An aspartate on a loop near the start of the chain puts a negative charge at one edge of this site, which otherwise spans several helices and a C-terminal tail. The target is a phage tail assembly protein from Pseudomonadota, and the binder is an antibody Fv. All structures and outcomes here are model predictions, not experimental results.

Target sequence: MSKQATAEVELDSPIKRDGGDVTTLTLRKPMSGELRGLSLADLLNLEVDAITRVLPRISTPVLTEQEARNMDPADLVACGGEISSFLLPKRLKG

Starting antibody: VH: QVHLVQSGSELKKPGASVKVSCKASGYSLDDLLIKWVRQAPGQGLEWMGWILPILNLPAYAQGFTGRFVFSLDTSVDTAFLEISSLKTEDTGIYYCATIYIDDDDDDDDDGEVVDVWGRGTLVTVSS VL: QSVLTQPPSASGTPGQSVNISCSGSSSNIRHLYVYWYQQLPGTAPKLLIYRDNKRPSGVPDRFSGSKSDTSASLAISGLRSEDEADYYCATSPKTGIYTLFGGGTKLTVL

A model of the two together, with the target as the first chain:
């Protein structure tokens, strides 16, 4: 099995958890099954609803839907940027 | 190597429509991502959105989701911006642009970034 | 959503150095790429700096970019009269798809 592409996002606003705050998310490139019910256009356009729905499917540690909906907007945009980057050919990412 | 050739100036009355063209040469339009940028007279640059030709997939910045339509004719490598129900505040220069990496084989340095802008199309909306 | 703030004007004399700042209304731009464009009078913008601090081929090394967590700066050394132009910062996620422009800085070389 090929190694999936991943990206790290260091959070500006750590996510609070009983066992210690989450300060970094590792995101993996979504596969077609993980995009089910989501629009590629919405993800490439950084639509908040699309990002918050895909994050629980691809993050480590695994986020809850509530945690994703409650993320600091700047951190959400950072995650959305990494997700969009997985979806475009390298030559288009000037 | 890529060139973006835009159509000429337009003078329109309020309520009319305009269609600005952006013809790509030196590269297939399918291999590009086309951005649209507006500049009102004496003002700064304003992002309008983009179109990804290989998927025929437009996206619009906030404020440009109504009267503005991006489209393509890939048979002649041309992207279009159509503005309907023109208003005087639509007066400005409209640019198409693309940015891409001109990658060398097996180069870890990602190749060179190429930034290309059309010369702009002046649209004047006046009663 | 966010606003990029640039000083509306800057000035210098030939041979001097100037810095043009770019700051976001949000607290942090460290997750974004910063681009700088030069627009000479009557012409289309031209890319000077991409991905915070890199120059395209053909841009002299007297143009340089830097970025902190909350702001970015374009430095121009060895000012020349032909550097008189409008300068725009822009931010984008790593894709380059979404671009938010600063309001622009008019540079005068006296």
């Amino acid at each position: 099995m090929s190694k999936q592409a991943t990206a790290e996002v260091e959070l500006d606003s750590p996510i609070k958890r009983d066992g210690g705050d989450v300060t970094t998310l590792t995101l993996r490139k979504p596969m077609s099954g993980e995009l089910r019910g989501l629009s590629l256009a919405d993800l490439l356009n950084l639509e908040v609803d699309a990002i918050t729905r895909v994050l629980p499917r691809i993050s480590t540690p695994v986020l809850t839907e509530q945690e994703a909906r409650n993320m600091d907007p700047a951190d959400l945009v950072a995650c959305g940027g990494e997700i969009s980057s997985f979806l475009l050919p390298k030559r288009l990412k000037g | 190597q890529v060139h973006l050739v835009q159509s000429g100036s337009e003078l329109k009355k309020p309520g009319a429509s305009v269609k600005v063209s952006c013809k790509a040469s030196g590269y297939s339009l399918d291999d590009l991502l086309i951005k649209w940028v507006r500049q009102a007279p004496g003002q700064g640059l304003e992002w309008m959105g983009w179109i990804l030709p290989i998927l025929n997939l437009p996206a619009y910045a906030q404020g440009f989701t109504g009267r503005f339509v991006f489209s393509l004719d890939t048979s002649v490598d041309t992207a279009f911006l159509e503005i309907s129900s023109l208003k005087t505040e639509d007066t400005g220069i409209y640019y198409c642009a693309t940015i891409y990496i001109d990658d060398d084989d097996d180069d870890d340095d990602d190749g060179e970034v190429v930034d290309v802008w059309g010369r702009g199309t002046l649209v004047t909306v006046s009663s | 959503q966010s606003v990029l703030t640039q000083p509306p004007s800057a000035s210098g004399t030939p041979g001097q150095s100037v810095n043009i700042s770019c700051s976001g209304s949000s607290s942090n731009i460290r997750h974004l790429y910063v681009y700088w464009y030069q627009q000479l009078p009557g012409t289309a913008p031209k890319l000077l700096i991409y991905r915070d601090n890199k120059r395209p081929s053909g841009v002299p090394d007297r143009f340089s970019g830097s970025k902190s967590d909350t702001s970015a700066s374009l430095a121009i050394s060895g000012l020349r009269s032909e550097d008189e132009a409008d300068y725009y910062c822009a931010t984008s996620p790593k894709t380059g798809i979404y671009t938010l422009f600063g309001g622009g800085t008019k540079l005068t070389v006296l």

Residues are numbered sequentially along each chain. Each step is compared with the parent sequence, the best design up to that point.

What does heavy-chain I101W + light-chain N28Y do to predicted affinity? Ile101 lies against target Arg91, sharing a backbone hydrogen bond, and Asn28 hydrogen-bonds to target Asp12. The pair reduces it, so the parent stays. Trp101 keeps the backbone bond but shifts onto target Leu92 and Gly94, while Tyr28 only grazes target Val77. Other hydrogen bonds to the target's Glu10 and Gly94 disappear, suggesting that the larger rings unsettle their neighbours.

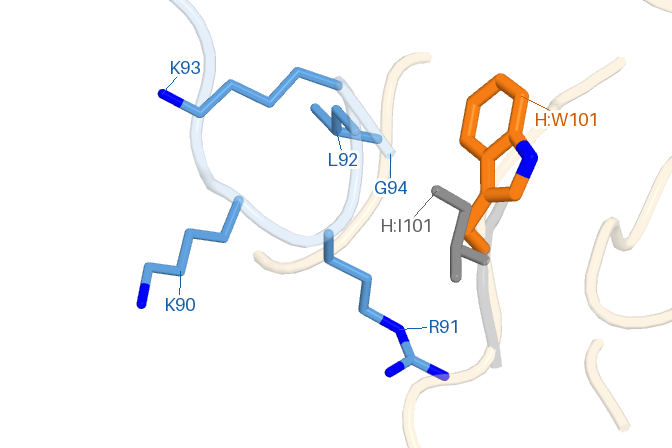
Heavy-chain I101W beside target Lys90 to Gly94, with the old side chain gray, the new one orange and target residues blue. The close-ups each come from a single predicted structure, whose polar contacts are dashed; only those that persist from model to model count as bonds in the text.

Does light-chain P93N + T95D improve predicted recognition? Pro93 rests on target Leu46, and Thr95 on target Ser84, Ser85 and Leu88. No, modelled recognition worsens, and the parent stays. Asn93 adds a hydrogen bond to the target's Leu44 backbone and Asp95 one to Ser85, but the Ser84 contact goes. Placing a charge against Leu88 may cost more than these bonds return.

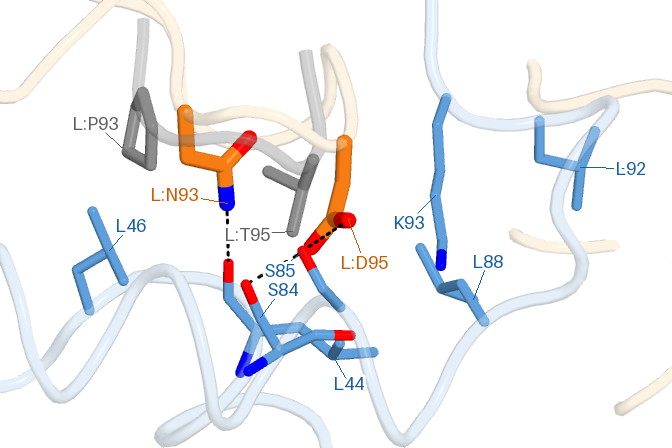
Light-chain P93N + T95D with target Leu44, Leu46, Ser84, Ser85 and Leu88.

True or false: light-chain R30N + Y50D strengthens predicted binding. Arg30 forms a salt bridge with target Asp12, and framework Tyr50 brushes target Gly94. False; predicted binding gets far weaker, and both are discarded. The model cannot place the antibody reliably. Losing the salt bridge is a plausible cause, though a new charge in the framework could also matter.

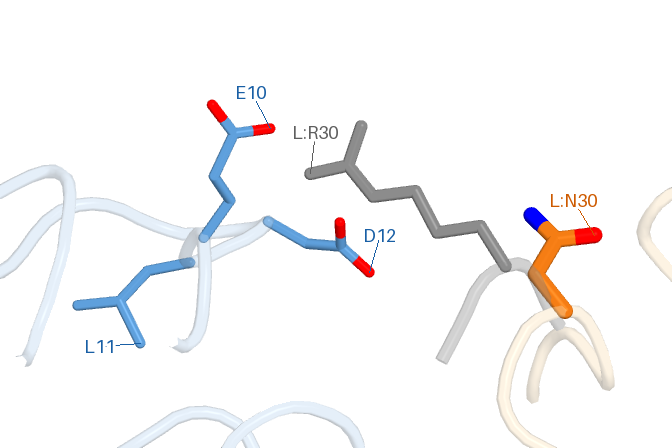
Light-chain R30N near target Glu10, Leu11 and Asp12.

How does light-chain R51K + P93A affect predicted affinity? Arg51 hydrogen-bonds to the backbone of target Lys93, and Pro93 touches target Leu46. Affinity is computed to stay about the same, so the parent is retained. Lys51 makes the same bond and Ala93 still reaches Leu46, so each seems able to do its predecessor's job.

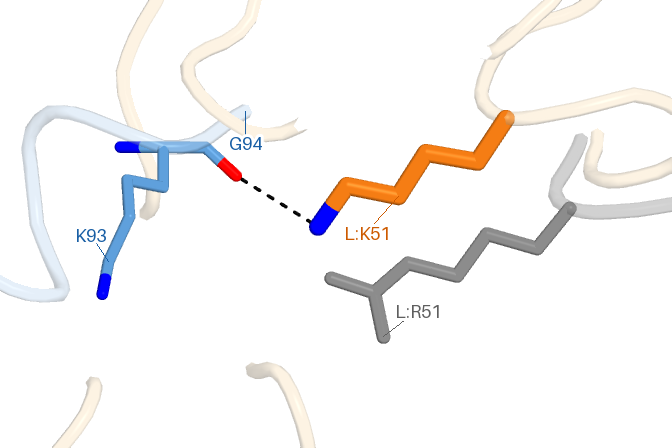
Light-chain R51K beside target Lys93 and Gly94.

Is modelled recognition improved by heavy-chain W50Q + D103V with light-chain H31Y? Trp50 covers target Leu44, and Asp103 skims target Lys90. His31 hydrogen-bonds to the target's Asp12 and Glu10 backbone and touches Ala78. No, it is predicted to be far worse, and the parent stays. No dependable pose emerges. Glutamine offers Leu44 less nonpolar surface, and tyrosine may not reproduce histidine's bonds, but the effects cannot be separated.

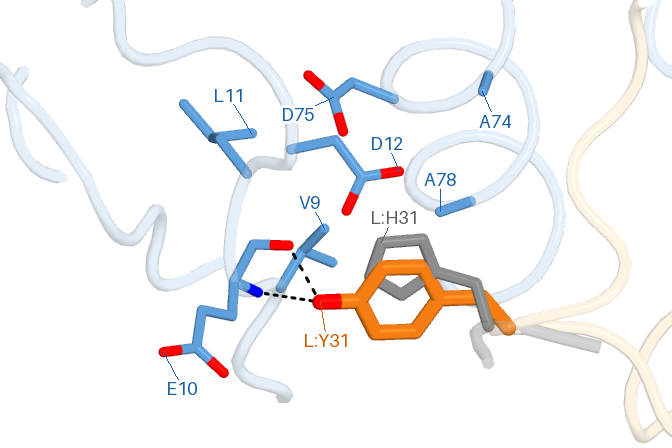
Light-chain H31Y among target Glu10, Asp12, Ala74, Asp75 and Ala78.

True or false: light-chain R30L + H31F + T95R tightens modelled binding. Arg30 and His31 both engage target Asp12, while Thr95 lies against target Ser84, Ser85 and Leu88. False; binding is expected to be much weaker, and all three are dropped. The pose is uncertain. Leucine and phenylalanine side chains cannot hydrogen-bond to Asp12, and arginine may be too bulky for threonine's place.

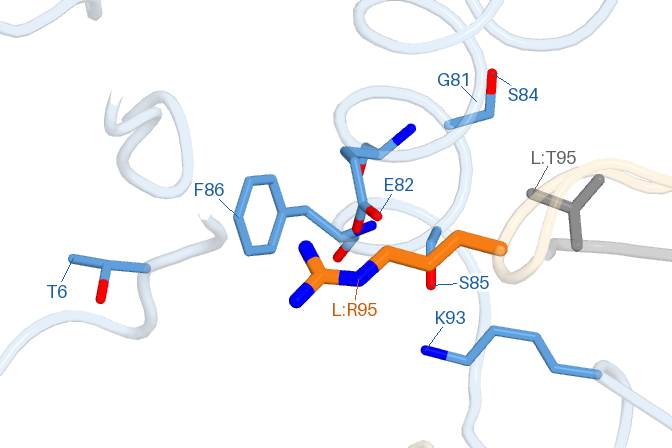
Light-chain T95R, laid onto the parent's pose, near target Glu82, Ser84 and Ser85.

What happens to predicted affinity with heavy-chain D31E + light-chain H31R? Asp31 bonds through its backbone to target Arg91, and His31 contacts target Glu10, Asp12 and Ala78. It rises, and this design becomes the parent sequence. Glu31 simply keeps the backbone bond. Arg31 forms salt bridges with target Asp12 and Asp75, hydrogen-bonds to the Glu10 and Ala74 backbones, and lies along Ala74 and Ala78. A long cation spanning two acids is the likelier source of the gain, although it is not tested alone.

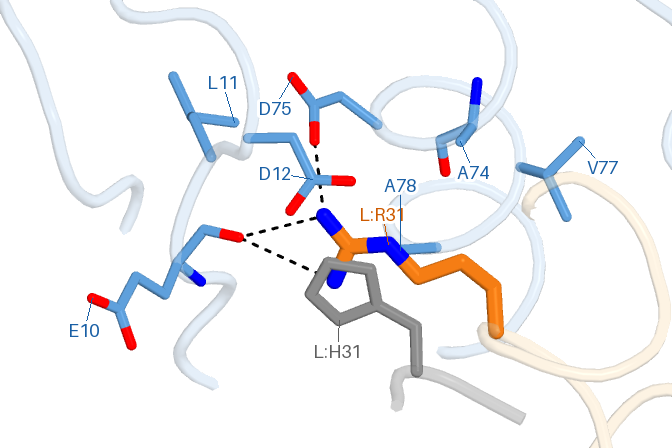
Light-chain H31R with target Glu10, Asp12, Ala74, Asp75 and Ala78.

Does heavy-chain Y27Q + P58F confer better predicted recognition? Tyr27 and Pro58 make only glancing contact with target Arg91 and Ala41, respectively. No; modelled recognition is essentially unaffected, and the parent stays. Gln27 gains a hydrogen bond to Arg91, while Phe58 remains marginal. A bond at the rim may add little because water competes for it.

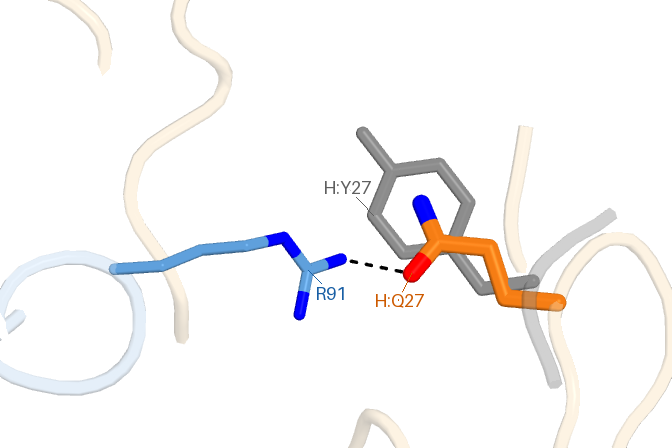
Heavy-chain Y27Q beside target Arg91.

True or false: heavy-chain D109W + light-chain R31N strengthens predicted binding. Asp109 grazes target Lys90, and Arg31 bridges target Asp12 and Asp75. False; computed binding falls sharply, and the parent is kept. The model finds no trustworthy arrangement. Short, neutral asparagine cannot make either salt bridge, which probably matters, though the added tryptophan may share the blame.

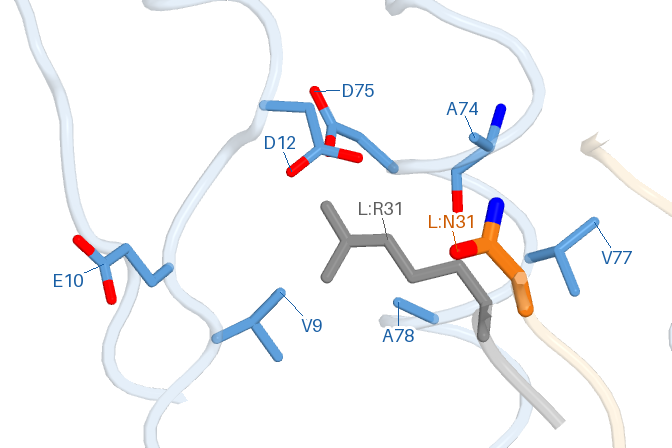
Light-chain R31N near target Glu10, Asp12, Ala74 and Asp75.

What does heavy-chain L32F + light-chain R31Y do to expected affinity? Leu32 lightly touches target Arg91 and Leu92, and Arg31 pairs with the target's two aspartates. It greatly reduces predicted affinity, so the parent stays. The pose is again unresolved. Tyrosine, phenylalanine and asparagine at light-chain 31 all accompany large losses, always alongside other substitutions, which suggests a preference for a side chain that can carry positive charge.

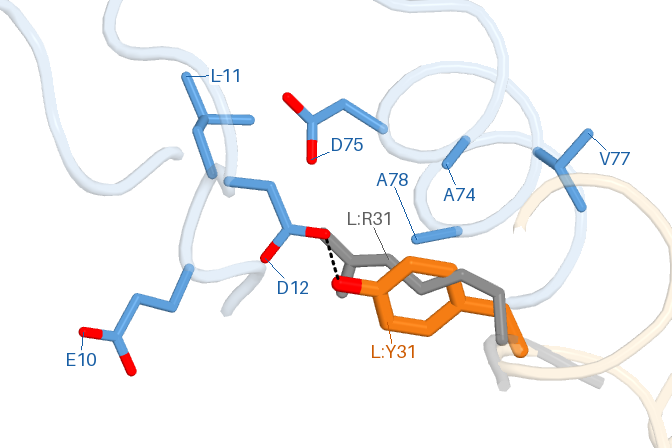
Light-chain R31Y near target Asp12, Ala74, Asp75 and Ala78.

Does heavy-chain L55S + L57F improve modelled recognition? Leu55 brushes target Leu40, and Leu57 sits against target Leu40 and Ala41. No, predicted recognition worsens, and neither is kept. Neither new residue holds a steady contact. Serine is probably too small and polar for this patch, and a rigid ring may fit it less well than leucine.

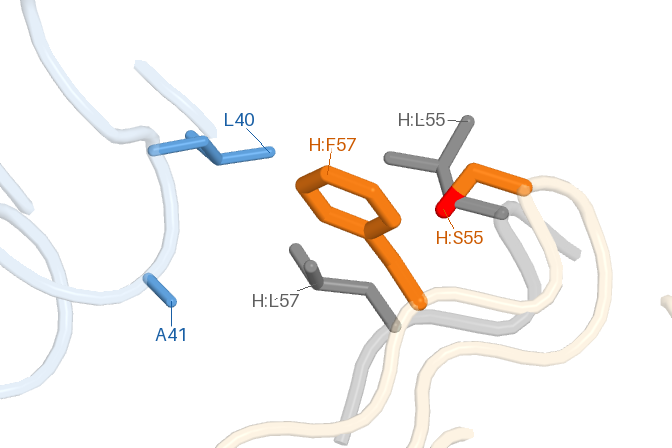
Heavy-chain L55S + L57F beside target Leu40 and Ala41.

True or false: heavy-chain L55W + I101R with light-chain Y98V strengthens computed binding. Leu55 skims target Leu40, and Tyr98 skims target Leu44 and Asn45. Ile101 touches target Lys90, Arg91 and Lys93, with a backbone bond to Arg91. True, predicted binding improves, and all three enter the parent sequence. Arg101 keeps that bond and adds one to the Lys93 backbone, while Trp55 and Val98 make no lasting contact. Arginine's reach may help, but other bonds are lost, and the contacts do not fully explain the gain.

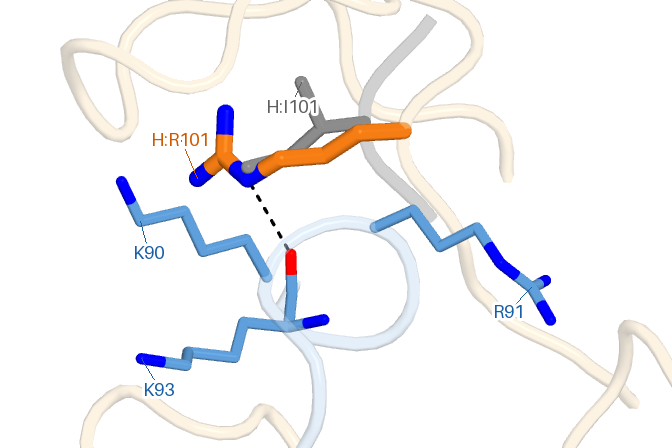
Heavy-chain I101R with target Lys90, Arg91 and Lys93.

How does heavy-chain L33G + light-chain I97L change predicted affinity? Leu33 makes slight contact with target Leu88 and Leu92, and Ile97 rests on target Leu44. Affinity is predicted to rise, and both are carried forward. Gly33 has no steady contact, while Leu97 touches both Leu44 and Leu88. Heavy-chain Arg101 trades its Arg91 backbone bond for contact with Leu88 and a bond to the target's Pro89 backbone, and light-chain Lys94 regains a salt bridge with target Glu82. Removing a side chain may make room for this closer fit.

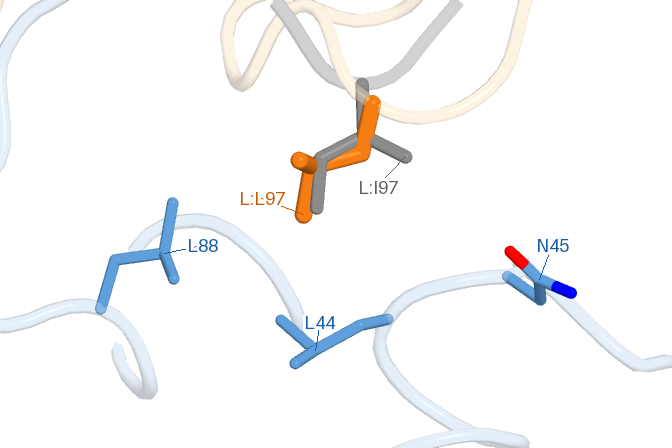
Light-chain I97L with target Leu44, Asn45 and Leu88.

Is predicted recognition better with heavy-chain I54L + R101N? Ile54 touches target Pro89, and Arg101 lies along target Leu88 while bonding to the Pro89 backbone. No, it is modelled as worse, and the parent stays. Leu54 preserves its contact and Asn101 still meets Leu88, but the hydrogen bond is gone, probably because asparagine is too short.

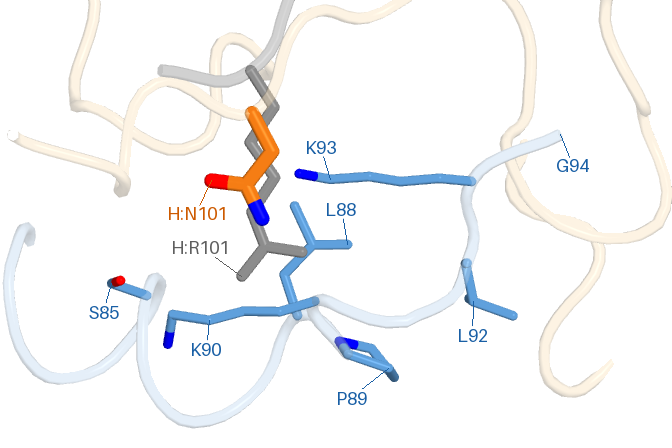
Heavy-chain R101N near target Leu88, Pro89 and Lys90.

True or false: heavy-chain Y100V + light-chain L32V strengthens modelled binding. Tyr100 has no consistent target contact, and Leu32 leans on target Val77. False; predicted binding gets weaker, and the parent is retained. Val32 loses Val77, and Val100 just reaches target Arg91. Heavy-chain Arg101 leaves Leu88 and Pro89 for its earlier backbone bond, hinting that Tyr100 may support the loop's shape.

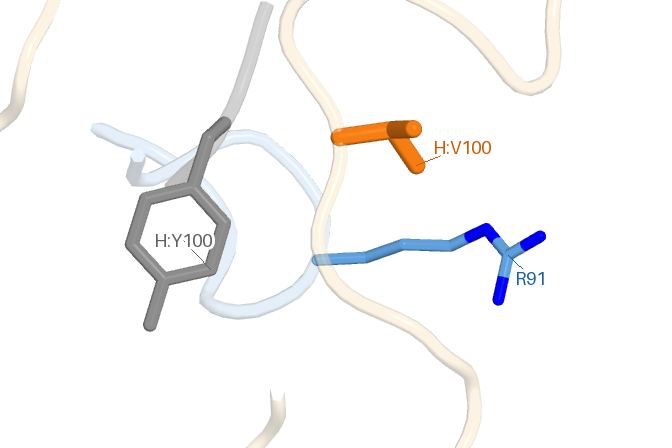
Heavy-chain Y100V near target Arg91, with the old binder laid onto the new pose.

What does heavy-chain W55F + light-chain V98Y do to predicted affinity? In the current parent, Trp55 covers target Leu88 and Pro89, and Val98 touches target Asn45. The pair lowers it, so the parent stays. Tyr98 still meets Asn45, but Phe55 has no stable contact. The smaller ring likely cannot span the same surface.

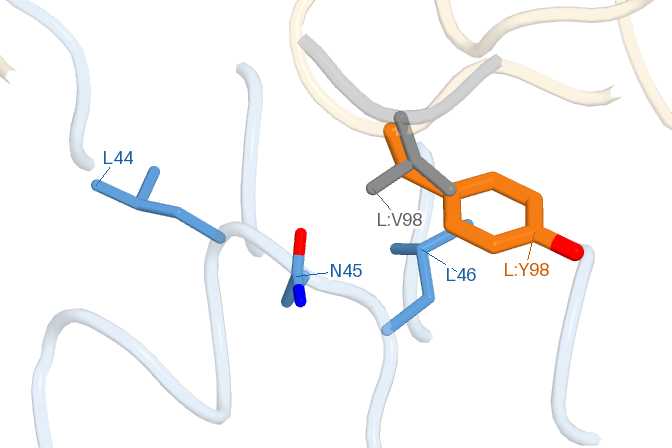
Light-chain V98Y beside target Leu44, Asn45 and Leu46.

The best design carries heavy-chain D31E + L33G + L55W + I101R and light-chain H31R + I97L + Y98V. Its interface is confidently modelled, and its predicted binding is far better than the starting antibody's.

Final antibody: VH: QVHLVQSGSELKKPGASVKVSCKASGYSLDELGIKWVRQAPGQGLEWMGWILPIWNLPAYAQGFTGRFVFSLDTSVDTAFLEISSLKTEDTGIYYCATIYRDDDDDDDDDGEVVDVWGRGTLVTVSS VL: QSVLTQPPSASGTPGQSVNISCSGSSSNIRRLYVYWYQQLPGTAPKLLIYRDNKRPSGVPDRFSGSKSDTSASLAISGLRSEDEADYYCATSPKTGLVTLFGGGTKLTVL

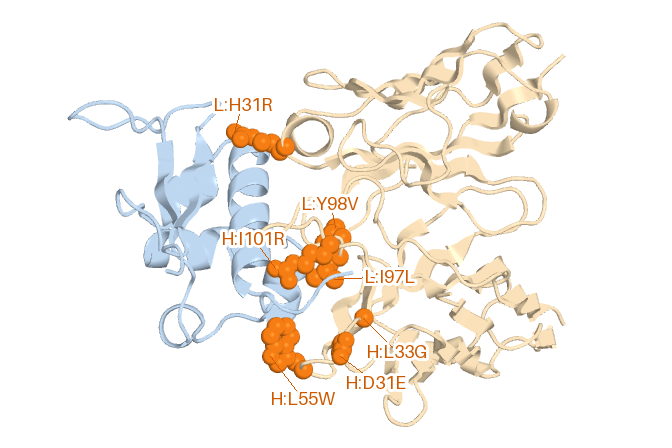
The final complex, with the target pale blue, the binder pale orange and side chains that differ from the start as orange spheres.

The predictions favor positive charge facing the target's acids: light-chain Arg30 and Arg31 at Asp12, with Arg31 also reaching Asp75, and light-chain Lys94 at Glu82. They also favor nonpolar cover for the target's leucines: heavy-chain Leu57 on Leu40, heavy-chain Trp50 on Leu44, and light-chain Leu97 across Leu44 and Leu88. Target Leu88 and Pro89 suit a broad ring at heavy-chain 55 and a long hydrogen-bond donor at heavy-chain 101, perhaps helped by glycine at heavy-chain 33. Light-chain Leu32 covers target Val77, and compact, neutral light-chain Thr95 fits against target Ser84 and Ser85.

Although substitutions are only tested in combination, the predictions argue against removing the positive charges at light-chain 30 and 31, putting a charge at light-chain 95, or shrinking heavy-chain 50, 55 or 101 and light-chain 32. An extra hydrogen bond does not by itself make a design better.